# Antibody Fv variants against the copper A domain of cytochrome oxidase subunit II

The target is a Pseudomonadota protein containing a cytochrome oxidase subunit II copper A binding domain.

Target sequence: MHRRTMIALLAGSALGAARLAAETPAEIRISAKKFEFHPNRVTVKAGQPVMLVLTSEDRIHGFKMPDLGVRTDIVPGQETRVALLPTKPGSFTFFCDVFCGGGHEDMDGTLIVAA

Its site consists mostly of loops, with adjoining strand and helix residues. The target's hydrophobic Ile60, Val75, Phe95, Val98 and Phe99 are accompanied by basic Lys34, Arg59 and Arg71 and acidic Asp73, Glu105, Asp106 and Asp108.

Starting Fv: VH: QVQLVQSGAEVKKPGASVKVSCKASGYTSYFLATNWMRQAPGQGLEWMGWIEDADDESTYADKFQGRVTFTLDTSISTAYMELSRLRSDDTAVYYCARMYIRLGPYKLRVIWGQGTLVTVSS VL: DVVMTQSPLSLPVTLGQPASISCRSSQSLLDKHKFNKLHWYLQKPGQSPQLLIYEENNRASGVPDRFSGSGSGTDFTLKISRVEAEDVGVYYCMQVLEEPYTFGQGTKLEIK

Predicted structure:
């Protein structure tokens, strides 16, 4: 079974448990509020399975990371989980794409995929 | 399916105030912001400002700063715009336009009210 | 303030023929995330404006695919591949990059 491959499977995919350490996703929690993500810089290793756990502290926000094909809503009162298996090293911008006020354009962050 | 219904036309004298209402109906959505625009007779559109629906934060275009106030009553899904110290050149159709989101694939969603004619004459 | 200039201001078109409307901004509308913050609206006679295209080239819900947007930076174009009678009205571009948000003067499209 091949679950949660890169971008194509971000809409509810899964990763297998064949190798415990390599197949147990590292959970990375990111909270959103006007007008920032916390943390706004996240570093992972290429080939490391990752579960982003997104929450909102105030209102509905968007989470868009176009170079990895990720888009989801962040709804207050619940956790939004995004599975990633990033294989290509680089810096990937994520940002809020749901208007949230005057500081909205600066509501962004970076996922750094290290070799 | 979302509809915005604005209050009826008004005739005012210079120096008066007007308060225009903008009520949403049809279904519940996550409203993000309510923009206010106006259109003088035979003219183009002019943005007056917006109010954010979640925390009532307002931004006013400089031209209207000090004369306009935006408010919300979320219990009845209604936004309000009040313009004071009216002048004859405030004669226009006033529009509300509300931004909203439905969960799922993102699309910008904006719906406009039908407009409210405010006539200012001496 | 960002000045939006539309051309032409009056556009008579024969039914079934294409139409093209230009919009130029006094500064770039490209945001830090590489989106062009430019919308197109149509105001049909006696109606309120309706969103056609958002962020340069995305069609709003329910908008026919004969409408398309293109451009970047300061120069933008709205195209109608085949004009129909229901397309009559005034078209506005609107920038939403920098407050105050501003509209072009409008382009009145008529069937000749």
């Amino acid at each position: 079974m091949h679950r949660r491959t890169m971008i194509a499977l971000l809409a509810g995919s899964a990763l297998g448990a064949a190798r415990l350490a390599a197949e147990t996703p590292a959970e990375i929690r990111i909270s959103a509020k006007k007008f920032e993500f916390h943390p706004n810089r996240v570093t992972v290793k290429a080939g490391q399975p990752v579960m982003l756990v997104l929450t909102s502290e105030d209102r509905i926000h968007g989470f868009k990371m176009p170079d990895l094909g990720v888009r989801t809503d962040i709804v207050p009162g619940q956790e939004t989980r995004v599975a990633l298996l990033p294989t290509k090293p680089g810096s990937f911008t994520f940002f809020c794409d749901v208007f949230c006020g005057g500081g909205h354009e600066d509501m962004d962050g970076t996922l750094i995929v290290a070799a | 399916q979302v509809q915005l219904v604005q209050s009826g036309a008004e005739v005012k004298k210079p120096g008066a105030s007007v308060k225009v209402s903008c009520k949403a109906s049809g279904y519940t959505s996550y409203f993000l912001a309510t923009n206010w625009m106006r259109q003088a007779p035979g003219q183009g559109l002019e943005w007056m400002g917006w109010i954010e629906d979640a925390d009532d934060e307002s931004t006013y275009a400089d031209k209207f700063q000090g004369r306009v106030t935006f408010t919300l009553d979320t219990s009845i899904s209604t936004a309000y715009m009040e313009l004071s110290r009216l002048r004859s050149d405030d004669t226009a159709v006033y529009y509300c336009a509300r931004m909203y989101i439905r969960l799922g694939p993102y699309k910008l969603r904006v719906i406009w009210g039908q407009g409210t004619l405010v006539t200012v004459s001496s | 303030d960002v000045v939006m200039t539309q051309s032409p201001l009056s556009l008579p078109v024969t039914l079934g023929q294409p139409a093209s409307i230009s919009c130029r901004s006094s500064q770039s509308l490209l945001d830090k995330h590489k989106f062009n913050k430019l919308h197109w609206y149509l105001q049909k006679p006696g109606q309120s404006p309706q969103l056609l295209i958002y962020e340069e080239n995305n069609r709003a819900s329910g908008v026919p695919d004969r409408f398309s947007g293109s451009g970047s930076g300061t120069d933008f174009t709205l195209k109608i591949s085949r004009v129909e009678a229901e397309d009559v009205g005034v078209y506005y571009c609107m920038q939403v990059l920098e407050e105050p948000y501003t509209f072009g003067q409008g382009t009145k499209l008529e069937i000749k």

VH and VL are each numbered sequentially. All structures and outcomes here come from a predictive model, and none has been measured. Each mutant is compared with the parent, the best design at that point.

## VH Glu52 to Trp

VH Glu52, in CDR-H2, forms salt bridges with target Lys34 and Arg59. With tryptophan here, the Fv is far less likely to bind, by the model. No reliable complex emerges, probably because the bulky neutral ring removes a charge that suits this basic patch.

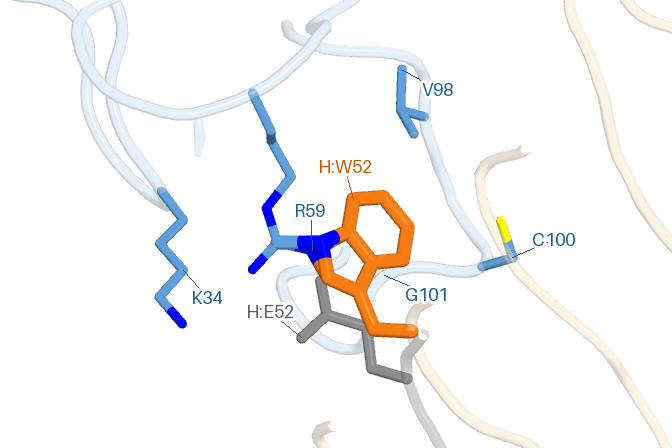
VH Glu52 to Trp, with the old side chain in gray, the new one in orange, and target Lys34, Arg59, Val98, Cys100 and Gly101 in blue. In every panel, a dashed line is a polar contact in that particular model; the description keeps to bonds found in a majority of the models.

## VH Tyr30 to Arg

In CDR-H1, VH Tyr30 rests against target Ile60. The model rates the arginine mutant much less likely to bind and cannot place it with confidence. A flexible, charged side chain is presumably a poor substitute for an aromatic ring over isoleucine.

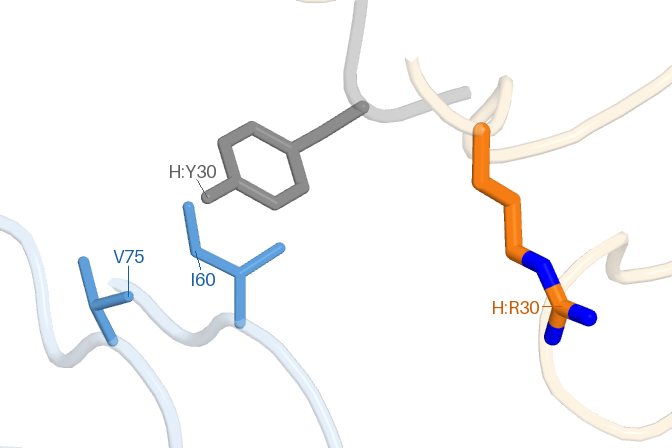
VH Tyr30 to Arg, overlaid on the parent's pose, with target Ile60 and Val75.

## VL His33 to Gly

VL His33, in CDR-L1, lies against target Phe95 and Asp108 and hydrogen bonds to the aspartate. Predicted binding becomes far less likely with glycine, and the docking is uncertain. Removing the ring probably forfeits its packing and hydrogen bond, and may also loosen the loop.

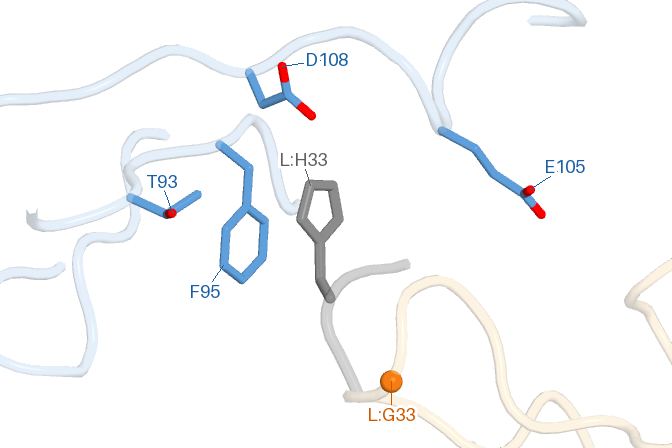
VL His33 to Gly, overlaid on the parent's pose, with target Thr93, Phe95, Glu105 and Asp108.

## VH Tyr106 to Lys

VH Tyr106, in CDR-H3, contacts target Arg71 and Val98. By the model, the lysine mutant is less likely to bind. Its contacts cannot be assigned reliably, but lysine would bring a positive charge toward the arginine and offer the valine less nonpolar surface.

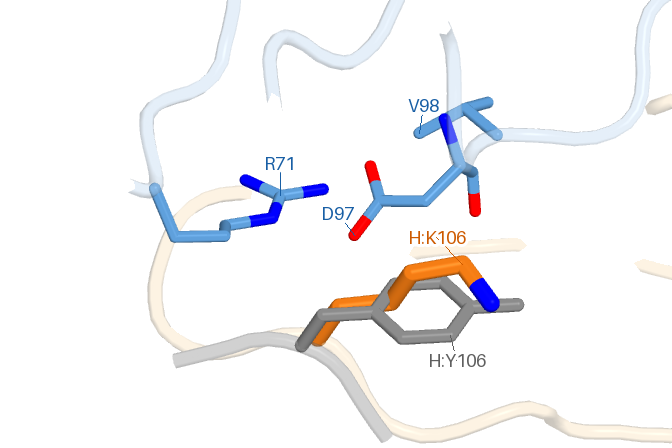
VH Tyr106 to Lys, with target Arg71, Asp97 and Val98.

## VH Ala33 to Ser

The methyl group of VH Ala33, in CDR-H1, meets target Phe99. Serine leaves the Fv much less likely to bind in the prediction, with no well-defined pose. The added hydroxyl may be costly to bury against a phenyl ring that offers no good hydrogen bond partner.

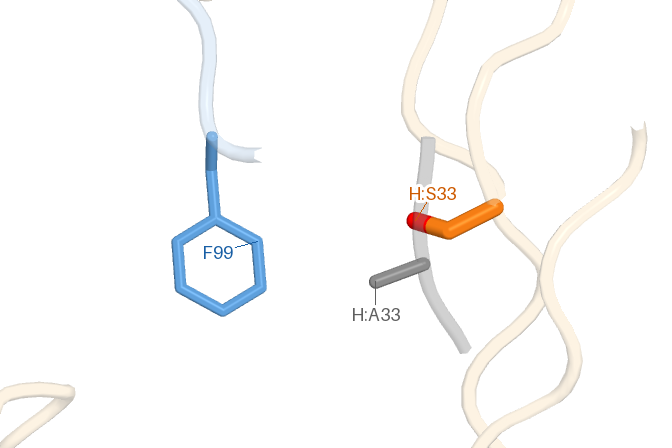
VH Ala33 to Ser, with target Phe99.

## VH Leu103 to Glu

VH Leu103, in CDR-H3, sits against target Asp73 and Val75. The computed likelihood of binding falls sharply with glutamate, and no dependable arrangement is found. The carboxylate would probably repel the aspartate and cover the valine poorly.

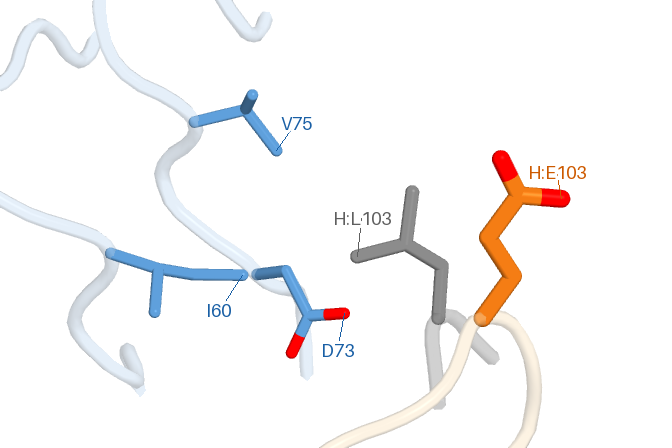
VH Leu103 to Glu, with target Ile60, Asp73 and Val75.

## VH Asp55 to Gln

VH Asp55, in CDR-H2, makes a salt bridge with target Lys34. According to the model, the glutamine mutant is far less likely to bind, and its position is unresolved. An amide can hydrogen bond but cannot balance the lysine's charge, which may explain the loss, although the extra length could also matter.

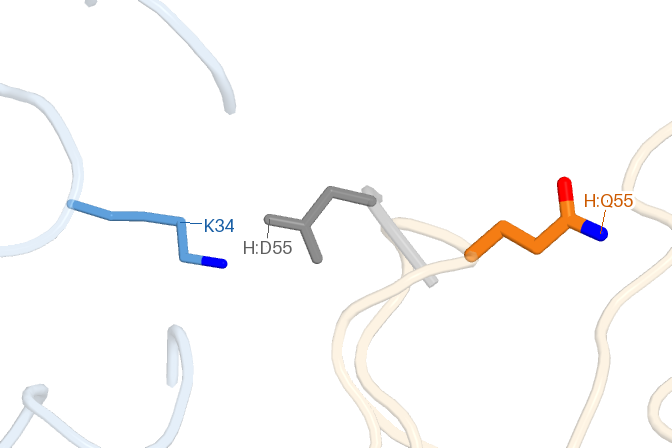
VH Asp55 to Gln, overlaid on the parent's pose, with target Lys34.

## VH Leu32 to Ile

VH Leu32, in CDR-H1, makes a hydrophobic contact with target Val98. Isoleucine makes binding less likely, by the model, and yields no trustworthy complex. Since the residues are isomers, shape is the probable cause: branching nearer the backbone may spoil the fit.

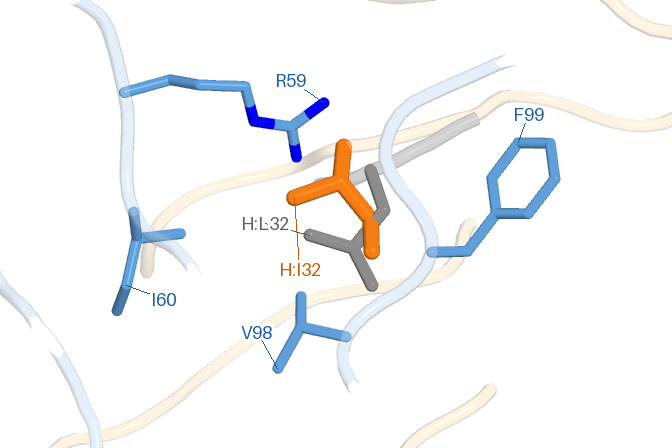
VH Leu32 to Ile, with target Arg59, Ile60, Val98 and Phe99.

## VL Leu97 to Ile

VL Leu97, in CDR-L3, has no consistent contact with the target. The model finds the isoleucine mutant about as likely to bind as the parent. Isoleucine makes no lasting contact either, which plausibly explains the tolerance. The starting design remains the parent.

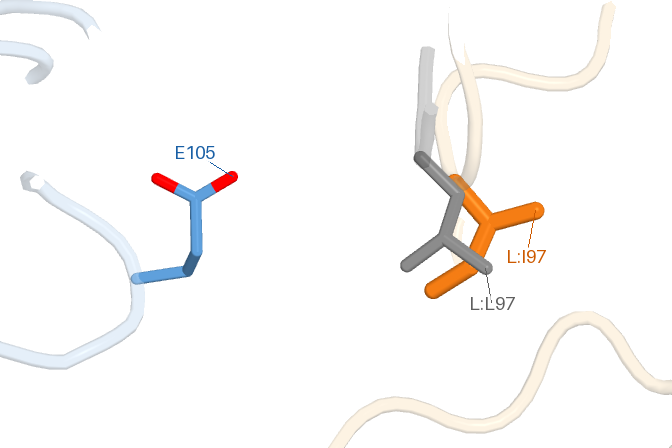
VL Leu97 to Ile, with target Glu105.

## VH Gly104 to Tyr

VH Gly104, in CDR-H3, hydrogen bonds through its backbone to target Asp73. Tyrosine is predicted to make the Fv far less likely to bind, and no pose is well supported. A large side chain may crowd the interface or disfavor the backbone conformation that this bond needs.

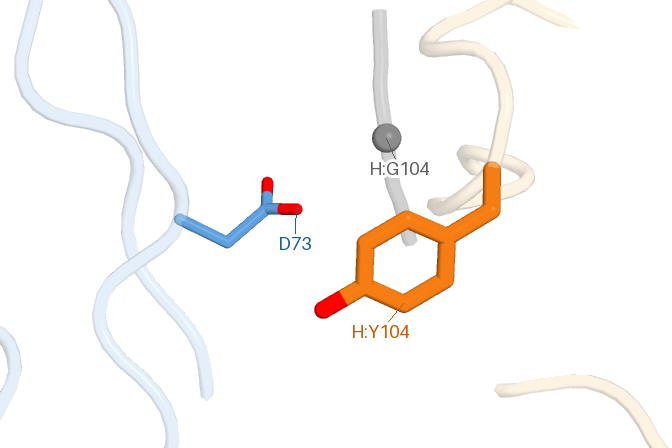
VH Gly104 to Tyr, overlaid on the parent's pose, with target Asp73.

## VH Pro105 to Gly

VH Pro105, the next residue in CDR-H3, does not engage the target consistently. The glycine mutant is more likely to bind, by the model, and becomes the parent. Glycine only grazes target Arg71 and Asp73, so direct contacts hardly explain the gain. Release from proline's rigid ring may let neighboring residues settle more favorably.

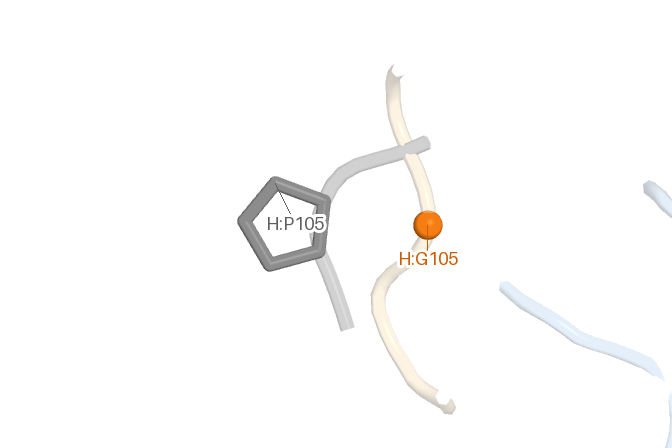
VH Pro105 to Gly, with no target residue near enough to be drawn.

## VL Phe35 to Leu

VL Phe35, in CDR-L1, leans on target Phe95. Leucine raises the modelled likelihood of binding and is carried forward with VH Gly105. It meets the same phenylalanine, so there is no new partner to account for the result. The smaller side chain may simply be easier to accommodate.

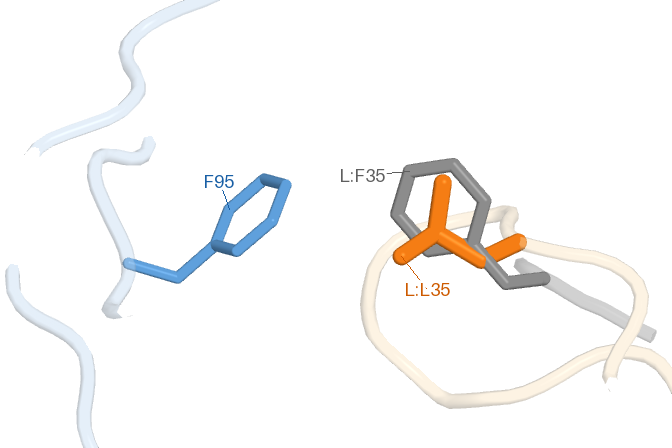
VL Phe35 to Leu, with target Phe95.

## VL His33 to Tyr

In this parent, VL His33 still contacts target Phe95 and Asp108, with a hydrogen bond to the latter. Tyrosine leaves the predicted chance of binding essentially unchanged, and histidine is retained.

Tyrosine preserves those interactions, reaches target Thr93 and hydrogen bonds to the backbone of target Glu105. Elsewhere, VH Glu52 regains its salt bridge with target Arg59, which this parent lacks. The extra contacts bring no evident benefit. Together with the glycine mutant, this suggests that the position needs a ring able to hydrogen bond, and that either one serves.

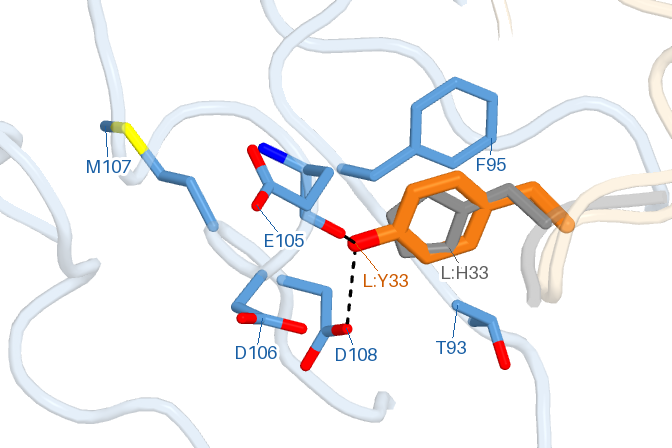
VL His33 to Tyr, with target Thr93, Phe95, Glu105, Asp106, Met107 and Asp108.

## VH Tyr106 to Lys, beside VH Gly105

VH Tyr106 now hydrogen bonds to the backbone of target Asp97 as well as contacting target Arg71 and Val98. In this background, the model judges the lysine mutant far less likely to bind. Lysine keeps only a marginal contact with the arginine. Lost packing, the missing hydrogen bond and charge repulsion may all contribute.

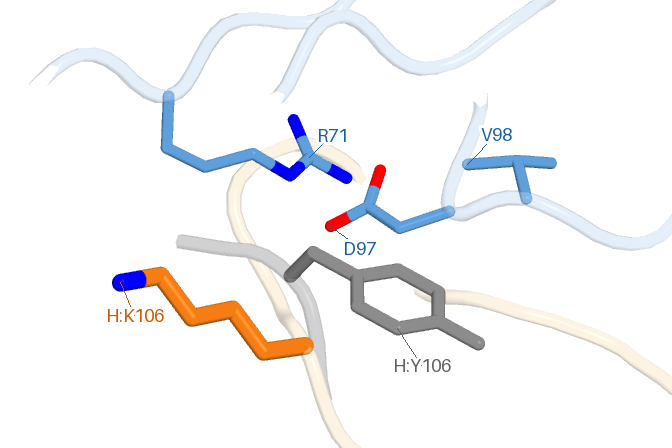
VH Tyr106 to Lys, shown with target Arg71, Asp97 and Val98.

## VH Ala54 to Tyr

VH Ala54, in CDR-H2, just brushes target Arg59. With tyrosine, the Fv is more likely to bind, by the model, and this mutant becomes the parent.

The ring lies against target Asp58 and Arg59. VH Glu52 recovers its salt bridge with that arginine and packs against it, while VH Asp55 adds packing with target Lys34. Contacts are lost between VH Glu52 and target Gly101, and between VL Leu35 and target Phe95. Fuller coverage of the basic patch appears to outweigh these losses.

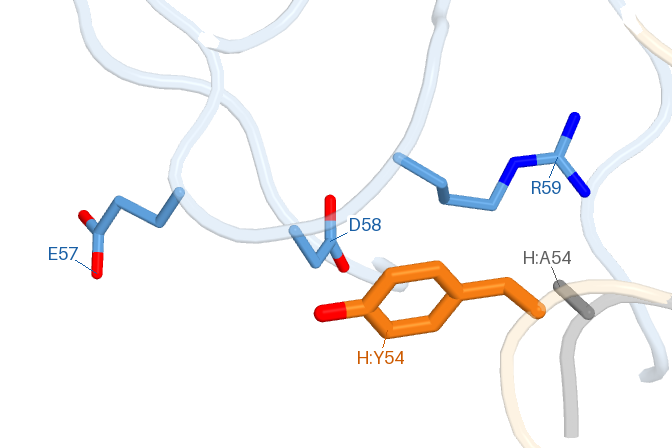
VH Ala54 to Tyr, with target Glu57, Asp58 and Arg59.

## VH Arg102 to Tyr

VH Arg102 lies in CDR-H3 with no persistent target partner. Binding is about equally likely with tyrosine, according to the model, so arginine stays. The new residue also finds no regular partner, and VH Glu52 loses its packing against target Arg59. The side chain at VH position 102 probably contributes little to recognition.

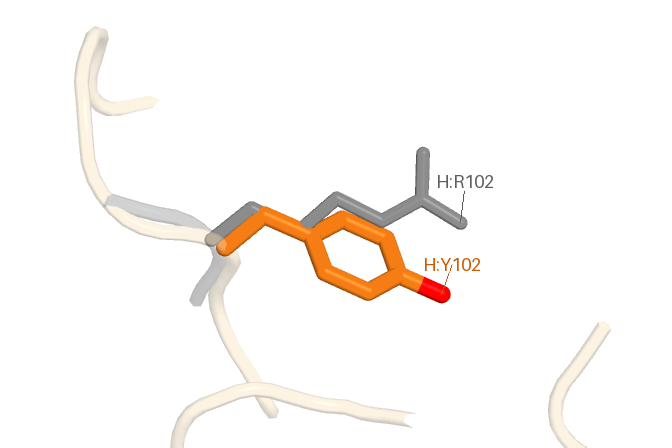
VH Arg102 to Tyr, with no target residue within drawing range.

## VL Lys32 to Pro

VL Lys32, in CDR-L1, forms salt bridges with target Asp106 and Asp108. The proline mutant is computed to be less likely to bind, and the parent is kept.

Proline only skims target Glu105 and Asp106. VH Glu52 loses its packing and salt bridge with target Arg59, and VH Asp55 its packing with target Lys34. Meanwhile, VH Tyr54 gains a hydrogen bond to the backbone of target Asp58, and VL Leu35 returns to target Phe95. Loss of charge pairing is the likeliest cause of the decline, though proline may also distort the loop.

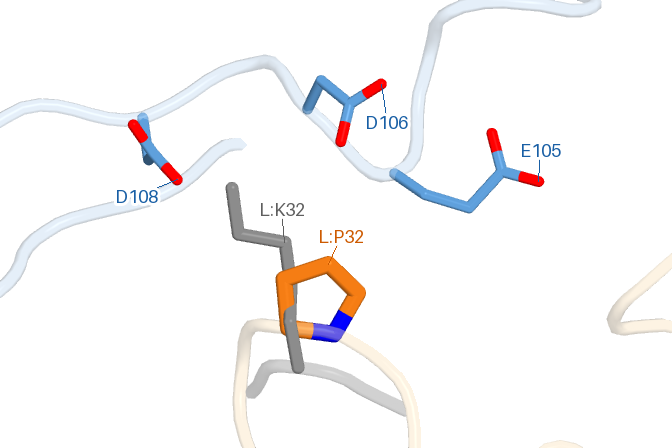
VL Lys32 to Pro, with target Glu105, Asp106 and Asp108.

## VH Ala54 to Tyr, VH Pro105 to Gly and VL Phe35 to Leu together

The best design in the series carries these three mutations. By the model, it is far more likely to bind than the starting Fv, and its interface is predicted with confidence.

Final Fv: VH: QVQLVQSGAEVKKPGASVKVSCKASGYTSYFLATNWMRQAPGQGLEWMGWIEDYDDESTYADKFQGRVTFTLDTSISTAYMELSRLRSDDTAVYYCARMYIRLGGYKLRVIWGQGTLVTVSS VL: DVVMTQSPLSLPVTLGQPASISCRSSQSLLDKHKLNKLHWYLQKPGQSPQLLIYEENNRASGVPDRFSGSGSGTDFTLKISRVEAEDVGVYYCMQVLEEPYTFGQGTKLEIK

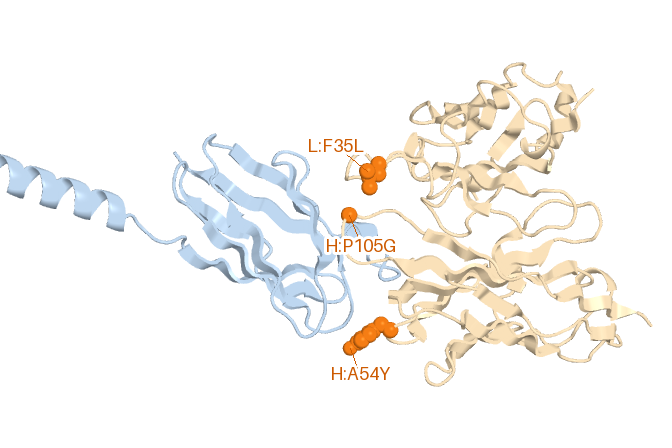
The whole final complex, with the target in pale blue, the Fv in pale orange and the side chains that differ from the start as orange spheres.

## What the target wants from a binder

The predictions favor complementary charge at the target's basic and acidic patches. Acidic VH Glu52, Asp55 and Glu57 pair with target Lys34, and VH Glu52 also with target Arg59, where tyrosine at VH position 54 is preferred to alanine. Target Asp106 and Asp108 are matched by basic VL Lys32. Beside it, histidine or tyrosine at VL position 33 covers target Phe95 and hydrogen bonds to target Asp108.

On the hydrophobic surface, the model favors closely fitted aliphatic or aromatic side chains: VH Tyr30 on target Ile60, VH Leu32 and Tyr106 on target Val98, VH Ala33 on target Phe99, and VH Leu103 on target Val75. VH Trp50, Met99 and Ile101 also cover this surface but, like VH Glu57, are untested. Glycine is favored at VH position 104, whose backbone bonds to target Asp73, and over proline at VH position 105. Leucine is preferred to phenylalanine at VL position 35, although it has no steady contact in the final complex.

The predictions argue against neutralizing the salt bridges tested, adding charge or polarity at hydrophobic contacts, and placing like charges near target Arg71 or Asp73. They also disfavor removing the ring at VL position 33, branching near the backbone at VH position 32, and adding bulk at VH position 104.